# Gripping a loop on a Flavobacterium integrase

A protein loop is an awkward thing to hold. Its greasy side chains need covering, while its exposed backbone needs hydrogen-bond partners to replace any water pushed aside. Here an antibody Fv faces such a loop, flanked by helices, on the ISDde3 integrase catalytic region from Flavobacterium beibuense. Every structure and binding effect described here is a computed prediction, with no measurement behind it.

Target, possibly one domain of the protein: MQKPKVKVNKKNKIQSELKSLKKELANAKLERNILEKCAGCLQALTQVKFEFIDQHLSCFPVKDMCRILNVSTSGYYK

Starting Fv: VH: EVQLQESGPGLAKPSQTLSLTCSVTGSSDPYDVWNWIRKFPGNKLEYMGYINFKGGTIYNPSLKSQISITRDTSKNHYYLQLNSVTTEDTATYYCARQNLDTVDLDVWGTGTTVTVSS VL: DIVLTQSPASLPVSLGQRATISCRASKSLTIHGDNAVHWYQQKPGQPPKPLIYLVSNLASGVPARFSGSGSGTDFTLNIHPVEEEDAATYYCQHPYESLTTFGGGTKLEIK

This is the structural model for those sequences.
């Protein structure tokens, strides 16, 4: 009888997928929040992106802002 | 281990300029961001502003006409100046480090109390 | 411009019970879900100490009896079970625009 074994494996898989989806949703919300505050930022010069980061250090993690604005973290700290 | 210690005059009179120092020890990170926060006698906290590692500042708009945050990186000191104080500026003043990953204020100084009275 | 209203202002709780502290933002934060609010614990004679960051993440060294949740305008700090050492004032913090603001504080008392 495979019922208990199959049931446990399905539950673990579903819980793992739920955890992954929650993380993806959190990342998508963070991306939306940053891009809403910096309209047109993806098309901006790197210096303008760095100025945005300087002004939002209390709001968003630096590495997330760098990733979303497509600039390097090392470039920002330079 | 990073340690922060605020220092100031303890007592000030209305209309004077308040000058406070945050002395930072145990840190060598050139990228740290330093915040000033005060706690009023009723235990309410007010965020005052920060100075970033490039020297740029962000101030609470309610304080913009009075506040200045500056630094001396060679001494690892961060300064708060508040002009034209009133009795409403009586508070315990804290400096705190901004965590750039978790975004919270992860290390706080012990605070310095300033009483403004005639 | 945002105001964070904490309730209750004073919270007497028996040891072993649950303490629930609310932080409400004055404006809709529809784009905020699982990130934005931080919680701090301040005991008498001590500086504030980070407790929870980004709504629900425990700061380093914080016991699992602390938890955070919330979204939109309503955020909650839970302490269960309450222990003697939890007597303190608790503050929420919410970044908004290029600044941040604190809630009015909740004093937890062990009765």
């Amino acid at each position: 009888m495979q019922k208990p074994k199959v049931k446990v494996n399905k539950k673990n898989k579903i819980q793992s997928e739920l955890k992954s989806l929650k993380k993806e949703l959190a990342n998508a919300k963070l991306e939306r929040n940053i891009l809403e505050k910096c309209a047109g930022c993806l098309q901006a010069l790197t210096q303008v992106k760095f100025e945005f980061i300087d002004q939002h250090l209390s709001c968003f993690p630096v590495k997330d802002m760098c990733r979303i604005l497509n600039v390097s973290t090392s470039g920002y700290y330079k | 281990e990073v340690q922060l210690q605020e220092s100031g005059p303890g007592l000030a009179k209305p209309s004077q300029t308040l000058s406070l120092t945050c002395s930072v020890t145990g840190s060598s990170d050139p990228y740290d961001v330093w915040n000033w926060i005060r706690k009023f006698p009723g235990n309410k906290l007010e965020y005052m502003g920060y100075i970033n590692f490039k020297g740029g500042t962000i101030y609470n708009p309610s304080l913009k006409s009075q506040i200045s945050i500056t630094r001396d990186t060679s001494k690892n000191h961060y300064y708060l100046q508040l002009n034209s104080v009133t009795t409403e500026d009586t508070a315990t003043y804290y400096c705190a480090r901004q965590n750039l990953d978790t975004v919270d204020l992860d290390v706080w100084g012990t605070g310095t109390t300033v009483t403004v009275s005639s | 411009d945002i105001v964070l209203t904490q309730s209750p202002a004073s919270l007497p709780v028996s040891l072993g019970q649950r303490a629930t502290i609310s932080c409400r933002a004055s404006k809709s934060l529809t784009i905020h879900g699982d990130n934005a609010v931080h919680w701090y614990q301040q005991k008498p004679g001590q500086p504030p100490k980070p407790l929870i960051y980004l709504v629900s993440n425990l700061a380093s060294g914080v016991p699992a009896r602390f938890s955070g949740s919330g979204s939109g305008t309503d955020f909650t700090l839970n302490i269960h079970p309450v222990e003697e050492e939890d007597a303190a004032t608790y503050y929420c913090q919410h970044p908004y625009e290029s600044l941040t603001t604190f809630g009015g504080g909740t004093k937890l008392e062990i009765k």

Numbering runs sequentially along each chain rather than following an antibody scheme. Binder residues carry a VH or VL label, and unlabelled residues belong to the target.

The loop runs from H56 through L57, S58, C59 and F60 to P61, with D54 and Q55 just before it and Y76 and Y77 on a nearby helix. Each design is built on the best so far, called the reference, and compared with it.

## The aromatic flank and the central loop

Basically, VH V33M/VH F53L/VL S98Y pushes predicted binding downward. In the reference, VH V33 grazes L57, VH F53 in CDR-H2 rests against Y76 and Y77, and VL S98 in CDR-L3 hydrogen-bonds to the Q55 backbone. The variant has no reliable pose. Losing an aromatic ring or crowding the loop could each hurt, but the three swaps cannot be separated.

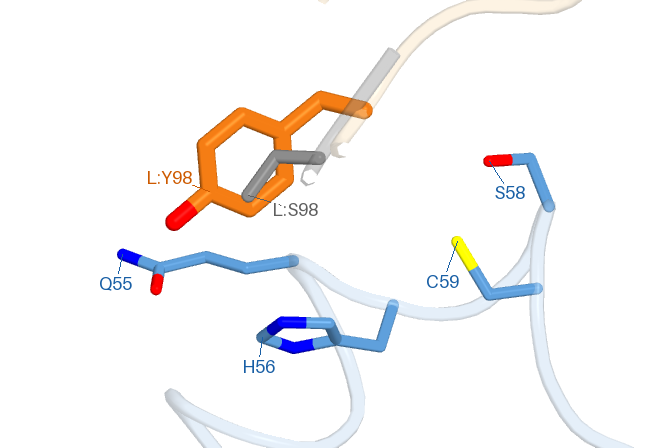
VL S98Y near Q55, H56, S58 and C59, with the old side chain gray, the new one orange and target residues blue. Here and below, any dashes link polar atoms that lie close in one sampled model; only those that persist from model to model count as bonds in the text.

Against the reference, VH Y31F/VH L100F/VL G33N loses on predicted affinity. VH Y31 in CDR-H1 originally leans on Y77, while VL G33 has no lasting contact. VH L100 in CDR-H3 nestles among L57, V62 and Y77 and shares a backbone hydrogen bond with V62. Again the placement becomes uncertain, and no single swap can be blamed.

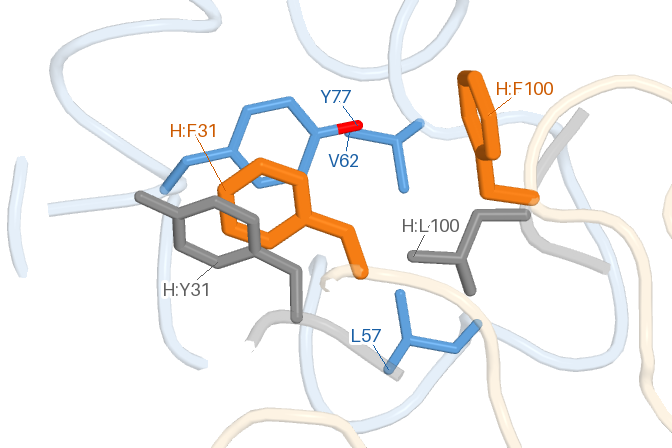
VH L100F and VH Y31F with L57, V62 and Y77.

With VH V103H, the complex is predicted to form far less readily. The CDR-H3 valine lies along S58, C59, F60 and P61, and the histidine version yields no trustworthy pose. A larger, polar ring may be hard to accommodate with these particular neighbours around it.

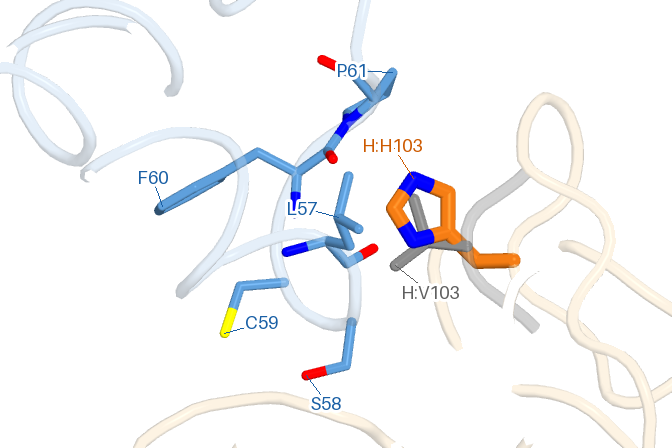
VH V103H beside target residues L57 through P61.

VL S98H leaves modelled binding about where it is. Histidine keeps the hydrogen bond to the Q55 backbone, meets H56 and bonds to S58 through its own backbone. The extra contacts bring no clear gain, perhaps because they only replace interactions with water.

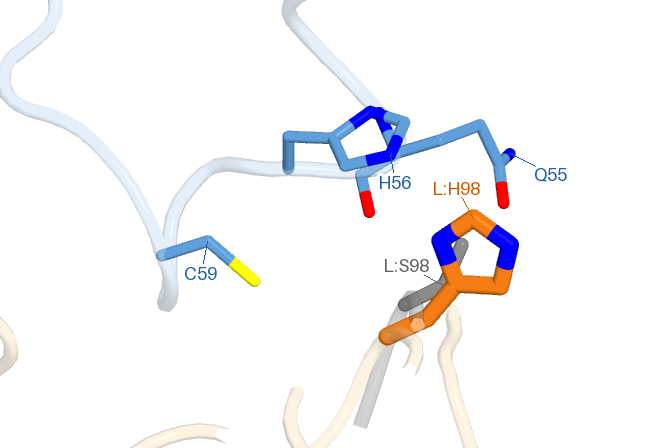
VL S98H with Q55, H56 and C59.

On its own, VH L100F falls behind the reference in predicted affinity. Leucine's fit among L57, V62 and Y77 gives way to an unresolved pose. Both side chains are hydrophobic, so the likely problem is the size and flatness of the ring. This swap could be enough to explain the earlier triple's loss, though it does not clear the other two.

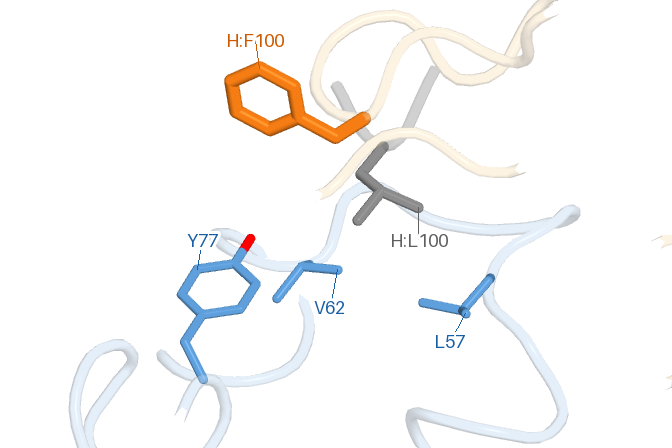
VH L100F with L57, V62 and Y77.

## Where CDR-L3 and CDR-H3 meet the loop

Upon VL E97P, the complex is expected to form about as readily. The glutamate only skims K37, and proline only skims Q55 and S58. Nearby, VL P95 gains a backbone hydrogen bond to S58 and VL Y96 takes over its contact with C59. Meanwhile VH V103 loses S58, and VL S98 loses its bond to Q55. The trades appear to cancel.

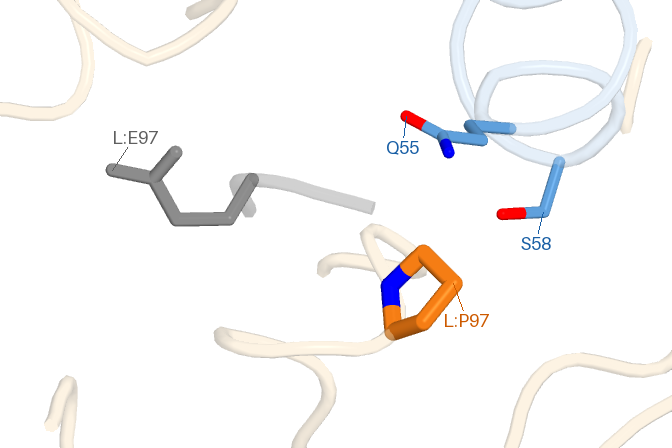
VL E97P near Q55 and S58, with the old binder overlaid on the new pose.

Basically, VH Q98G moves predicted binding nowhere. This CDR-H3 glutamine lies against L57 and S58, whereas glycine makes no lasting contact, and VL S98 picks up a backbone hydrogen bond to S58. Since the whole side chain can go, glutamine seems to contribute little overall.

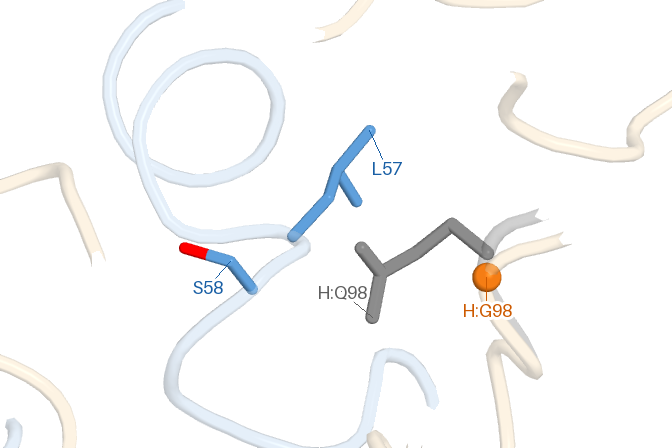
VH Q98G with L57 and S58.

Against the reference, VH Q98L wins on predicted affinity and takes its place. Leucine touches the same L57 and S58. VH Y50 gains a hydrogen bond to the L57 backbone, while VL S98 exchanges its Q55 bond for contact with H56 and a backbone bond to S58. A plausible reading covers all three residues tried here: glutamine covers L57 at the cost of burying a polar amide, glycine neither covers nor pays, and leucine covers it without that cost.

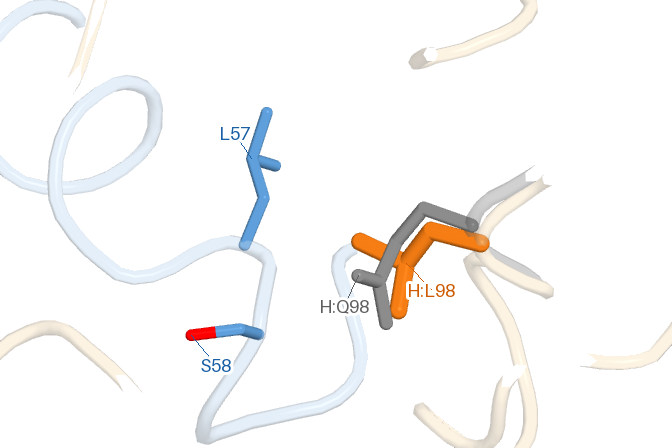
VH Q98L with L57 and S58.

## CDR-H2 and the surface around D54

With VH Y50P/VH N52S/VL D34E, the modelled complex forms less readily. VH Y50 in CDR-H2 bonds to the backbones of D54 and L57 and covers L57 and S58, all of which proline gives up. VH position 52 makes only glancing contact either way. VL E34 in CDR-L1 turns a faint approach to K29 into a salt bridge, but VH V33 loses L57 and VH V103 loses C59. The missing tyrosine is the leading suspect, although it is not isolated.

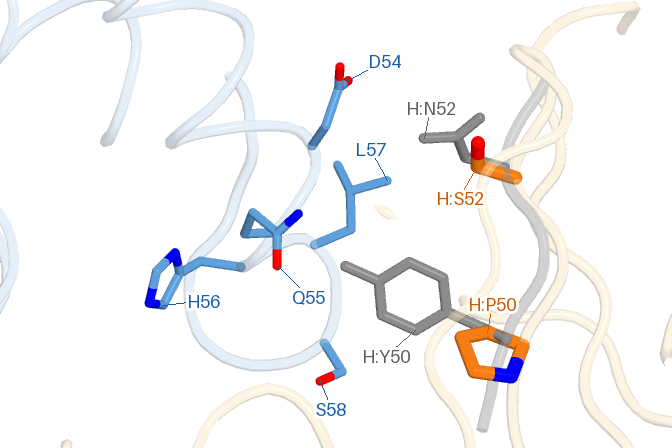
VH Y50P and VH N52S beside target residues D54 through S58.

VH K54R leaves predicted binding essentially level. Arginine preserves lysine's salt bridge with the target's D54 and adds a hydrogen bond to the Y76 backbone. Either positive side chain seems to serve, so the reference keeps lysine.

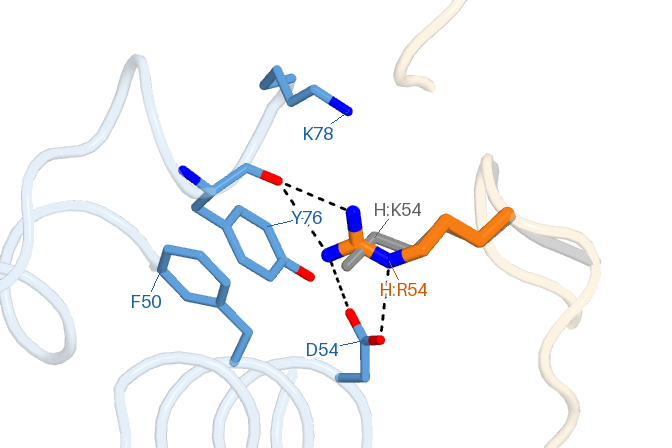
VH K54R with F50, D54, Y76 and K78.

## Around C59 and F60

VH V103H/VL H32G/VL P95S beats the reference on predicted affinity, and all three swaps are carried forward. VH H103 retains valine's contacts with C59, F60 and P61, reaches S58 and hydrogen-bonds to the F60 backbone. In CDR-L1, VL H32 merely brushes N33 and K37, whereas glycine bonds to N33 through its backbone. VL S95 sits more loosely against C59 than proline does.

The surroundings shift too. VL I31 meets F60, VH N52 meets L57 and VH K54 meets Y76, while VH V33 releases L57 and VH L100 releases V62. Alone, the same histidine swap gives a large predicted loss, so context matters. The smaller light-chain residues may make room for it, but VH L98 is also present now, and no single swap earns the credit.

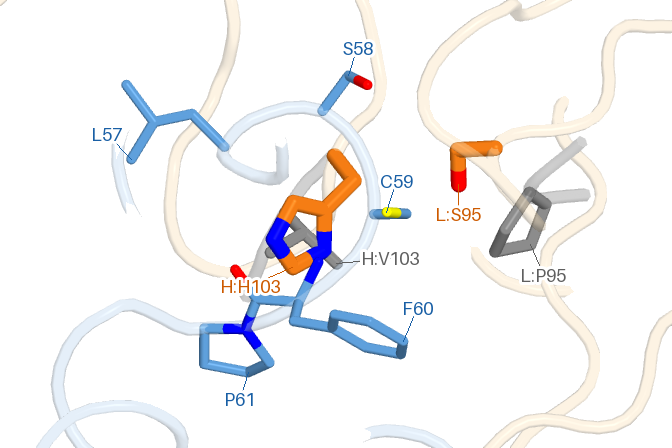
VH V103H and VL P95S beside target residues L57 through P61.

Upon VL I31V, the complex is predicted to form just as readily. Both branched side chains rest against F60, suggesting that isoleucine's extra carbon matters little.

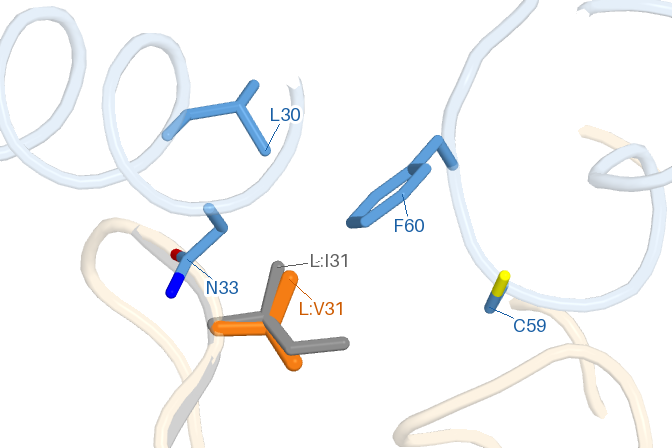
VL I31V with L30, N33, C59 and F60.

## Along the stretch from D54 to C59

Basically, VH Y50L/VL S95V/VL Y96Q pushes predicted binding sharply downward. Leucine keeps neither the tyrosine's backbone bonds nor its cover over L57 and S58. VL V95 presses closer to S58 and C59 than serine does, and VL Q96 loses a slight touch on C59. VH N52 also lets go of D54 and L57, and VH H103 loses its F60 bond. Losing VH Y50 and enlarging VL position 95 could both contribute.

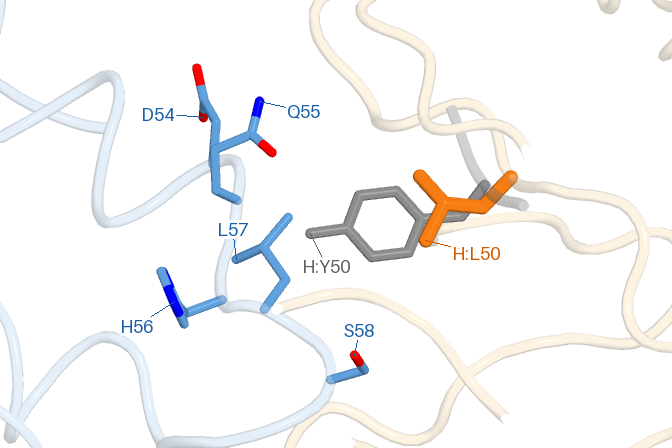
VH Y50L beside target residues D54 through S58.

Against the reference, VH I58V ties on predicted affinity. This CDR-H2 position contacts Q55 with either side chain, so the shorter one appears sufficient.

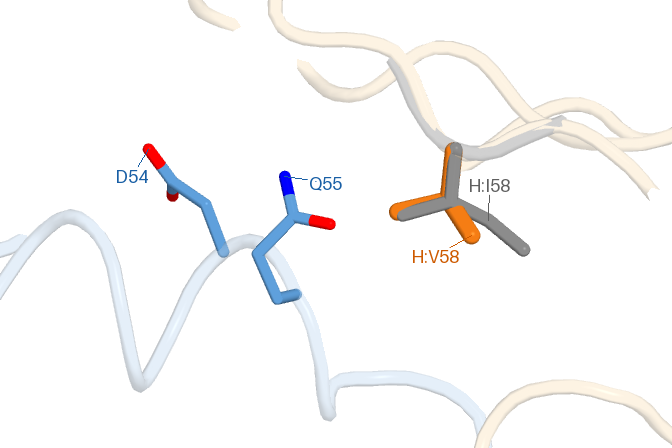
VH I58V with D54 and Q55.

With VL S95H, the complex is expected to form far less readily. Serine only brushes S58 and C59, while histidine sits firmly against S58. VH Y50 loses its S58 contact and its bond to the L57 backbone, and VH H103 switches its hydrogen bond from F60 to L57. The ring probably crowds the loop, disturbing better contacts than the one it makes.

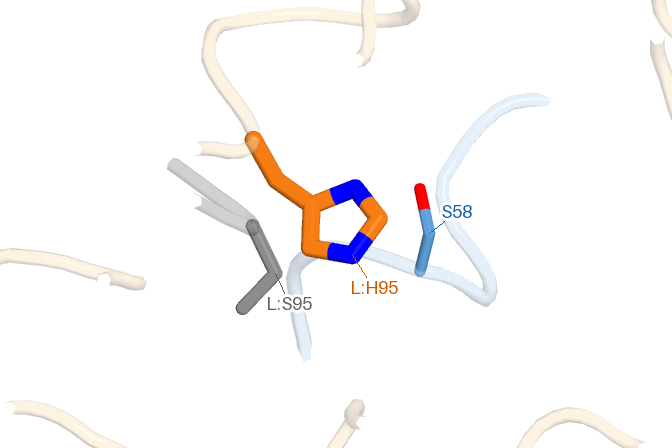
VL S95H with S58.

## What this target wants

The best design overall carries VH Q98L/VH V103H/VL H32G/VL P95S. Its predicted binding is far better than that of the start, with moderate confidence in the modelled interface.

Final Fv: VH: EVQLQESGPGLAKPSQTLSLTCSVTGSSDPYDVWNWIRKFPGNKLEYMGYINFKGGTIYNPSLKSQISITRDTSKNHYYLQLNSVTTEDTATYYCARLNLDTHDLDVWGTGTTVTVSS VL: DIVLTQSPASLPVSLGQRATISCRASKSLTIGGDNAVHWYQQKPGQPPKPLIYLVSNLASGVPARFSGSGSGTDFTLNIHPVEEEDAATYYCQHSYESLTTFGGGTKLEIK

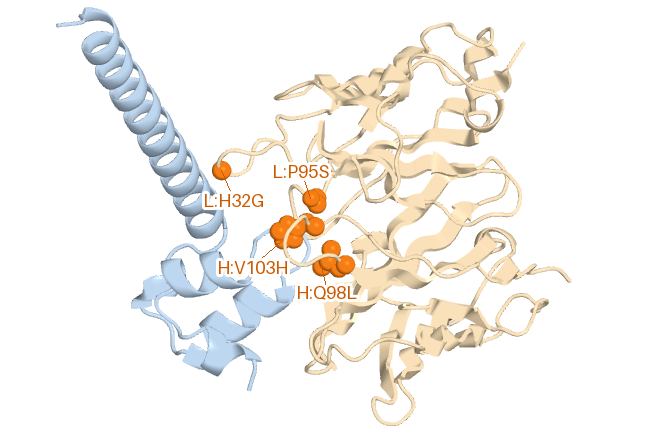
The final complex, with the target pale blue, the binder pale orange and side chains that differ from the start as orange spheres.

The predictions favor hydrophobic cover for L57 combined with hydrogen bonds to the backbone around it. Leucine suits VH positions 98 and 100. Tyrosine at VH 50 supplies both cover and bonds, and both designs that remove it fare worse, though each carries other swaps. Histidine at VH 103 spans S58 to P61 and bonds to F60, but is favored only in the company of the other retained swaps.

Around that core, the modelled interface uses aromatic VH Y31 and VH F53 against the target's tyrosines, VH N52 against D54, and VL S98 against Q55 and S58. VL G32 and VL E97 reach N33 and K37 on the neighbouring helix. There is latitude for lysine or arginine at VH 54, and for isoleucine or valine at VH 58 and VL 31.

The predictions argue for keeping VL 95 compact and avoiding phenylalanine at VH 100. An added contact at the rim is no guarantee of a gain, especially if it unsettles the hydrogen bonds along the central loop.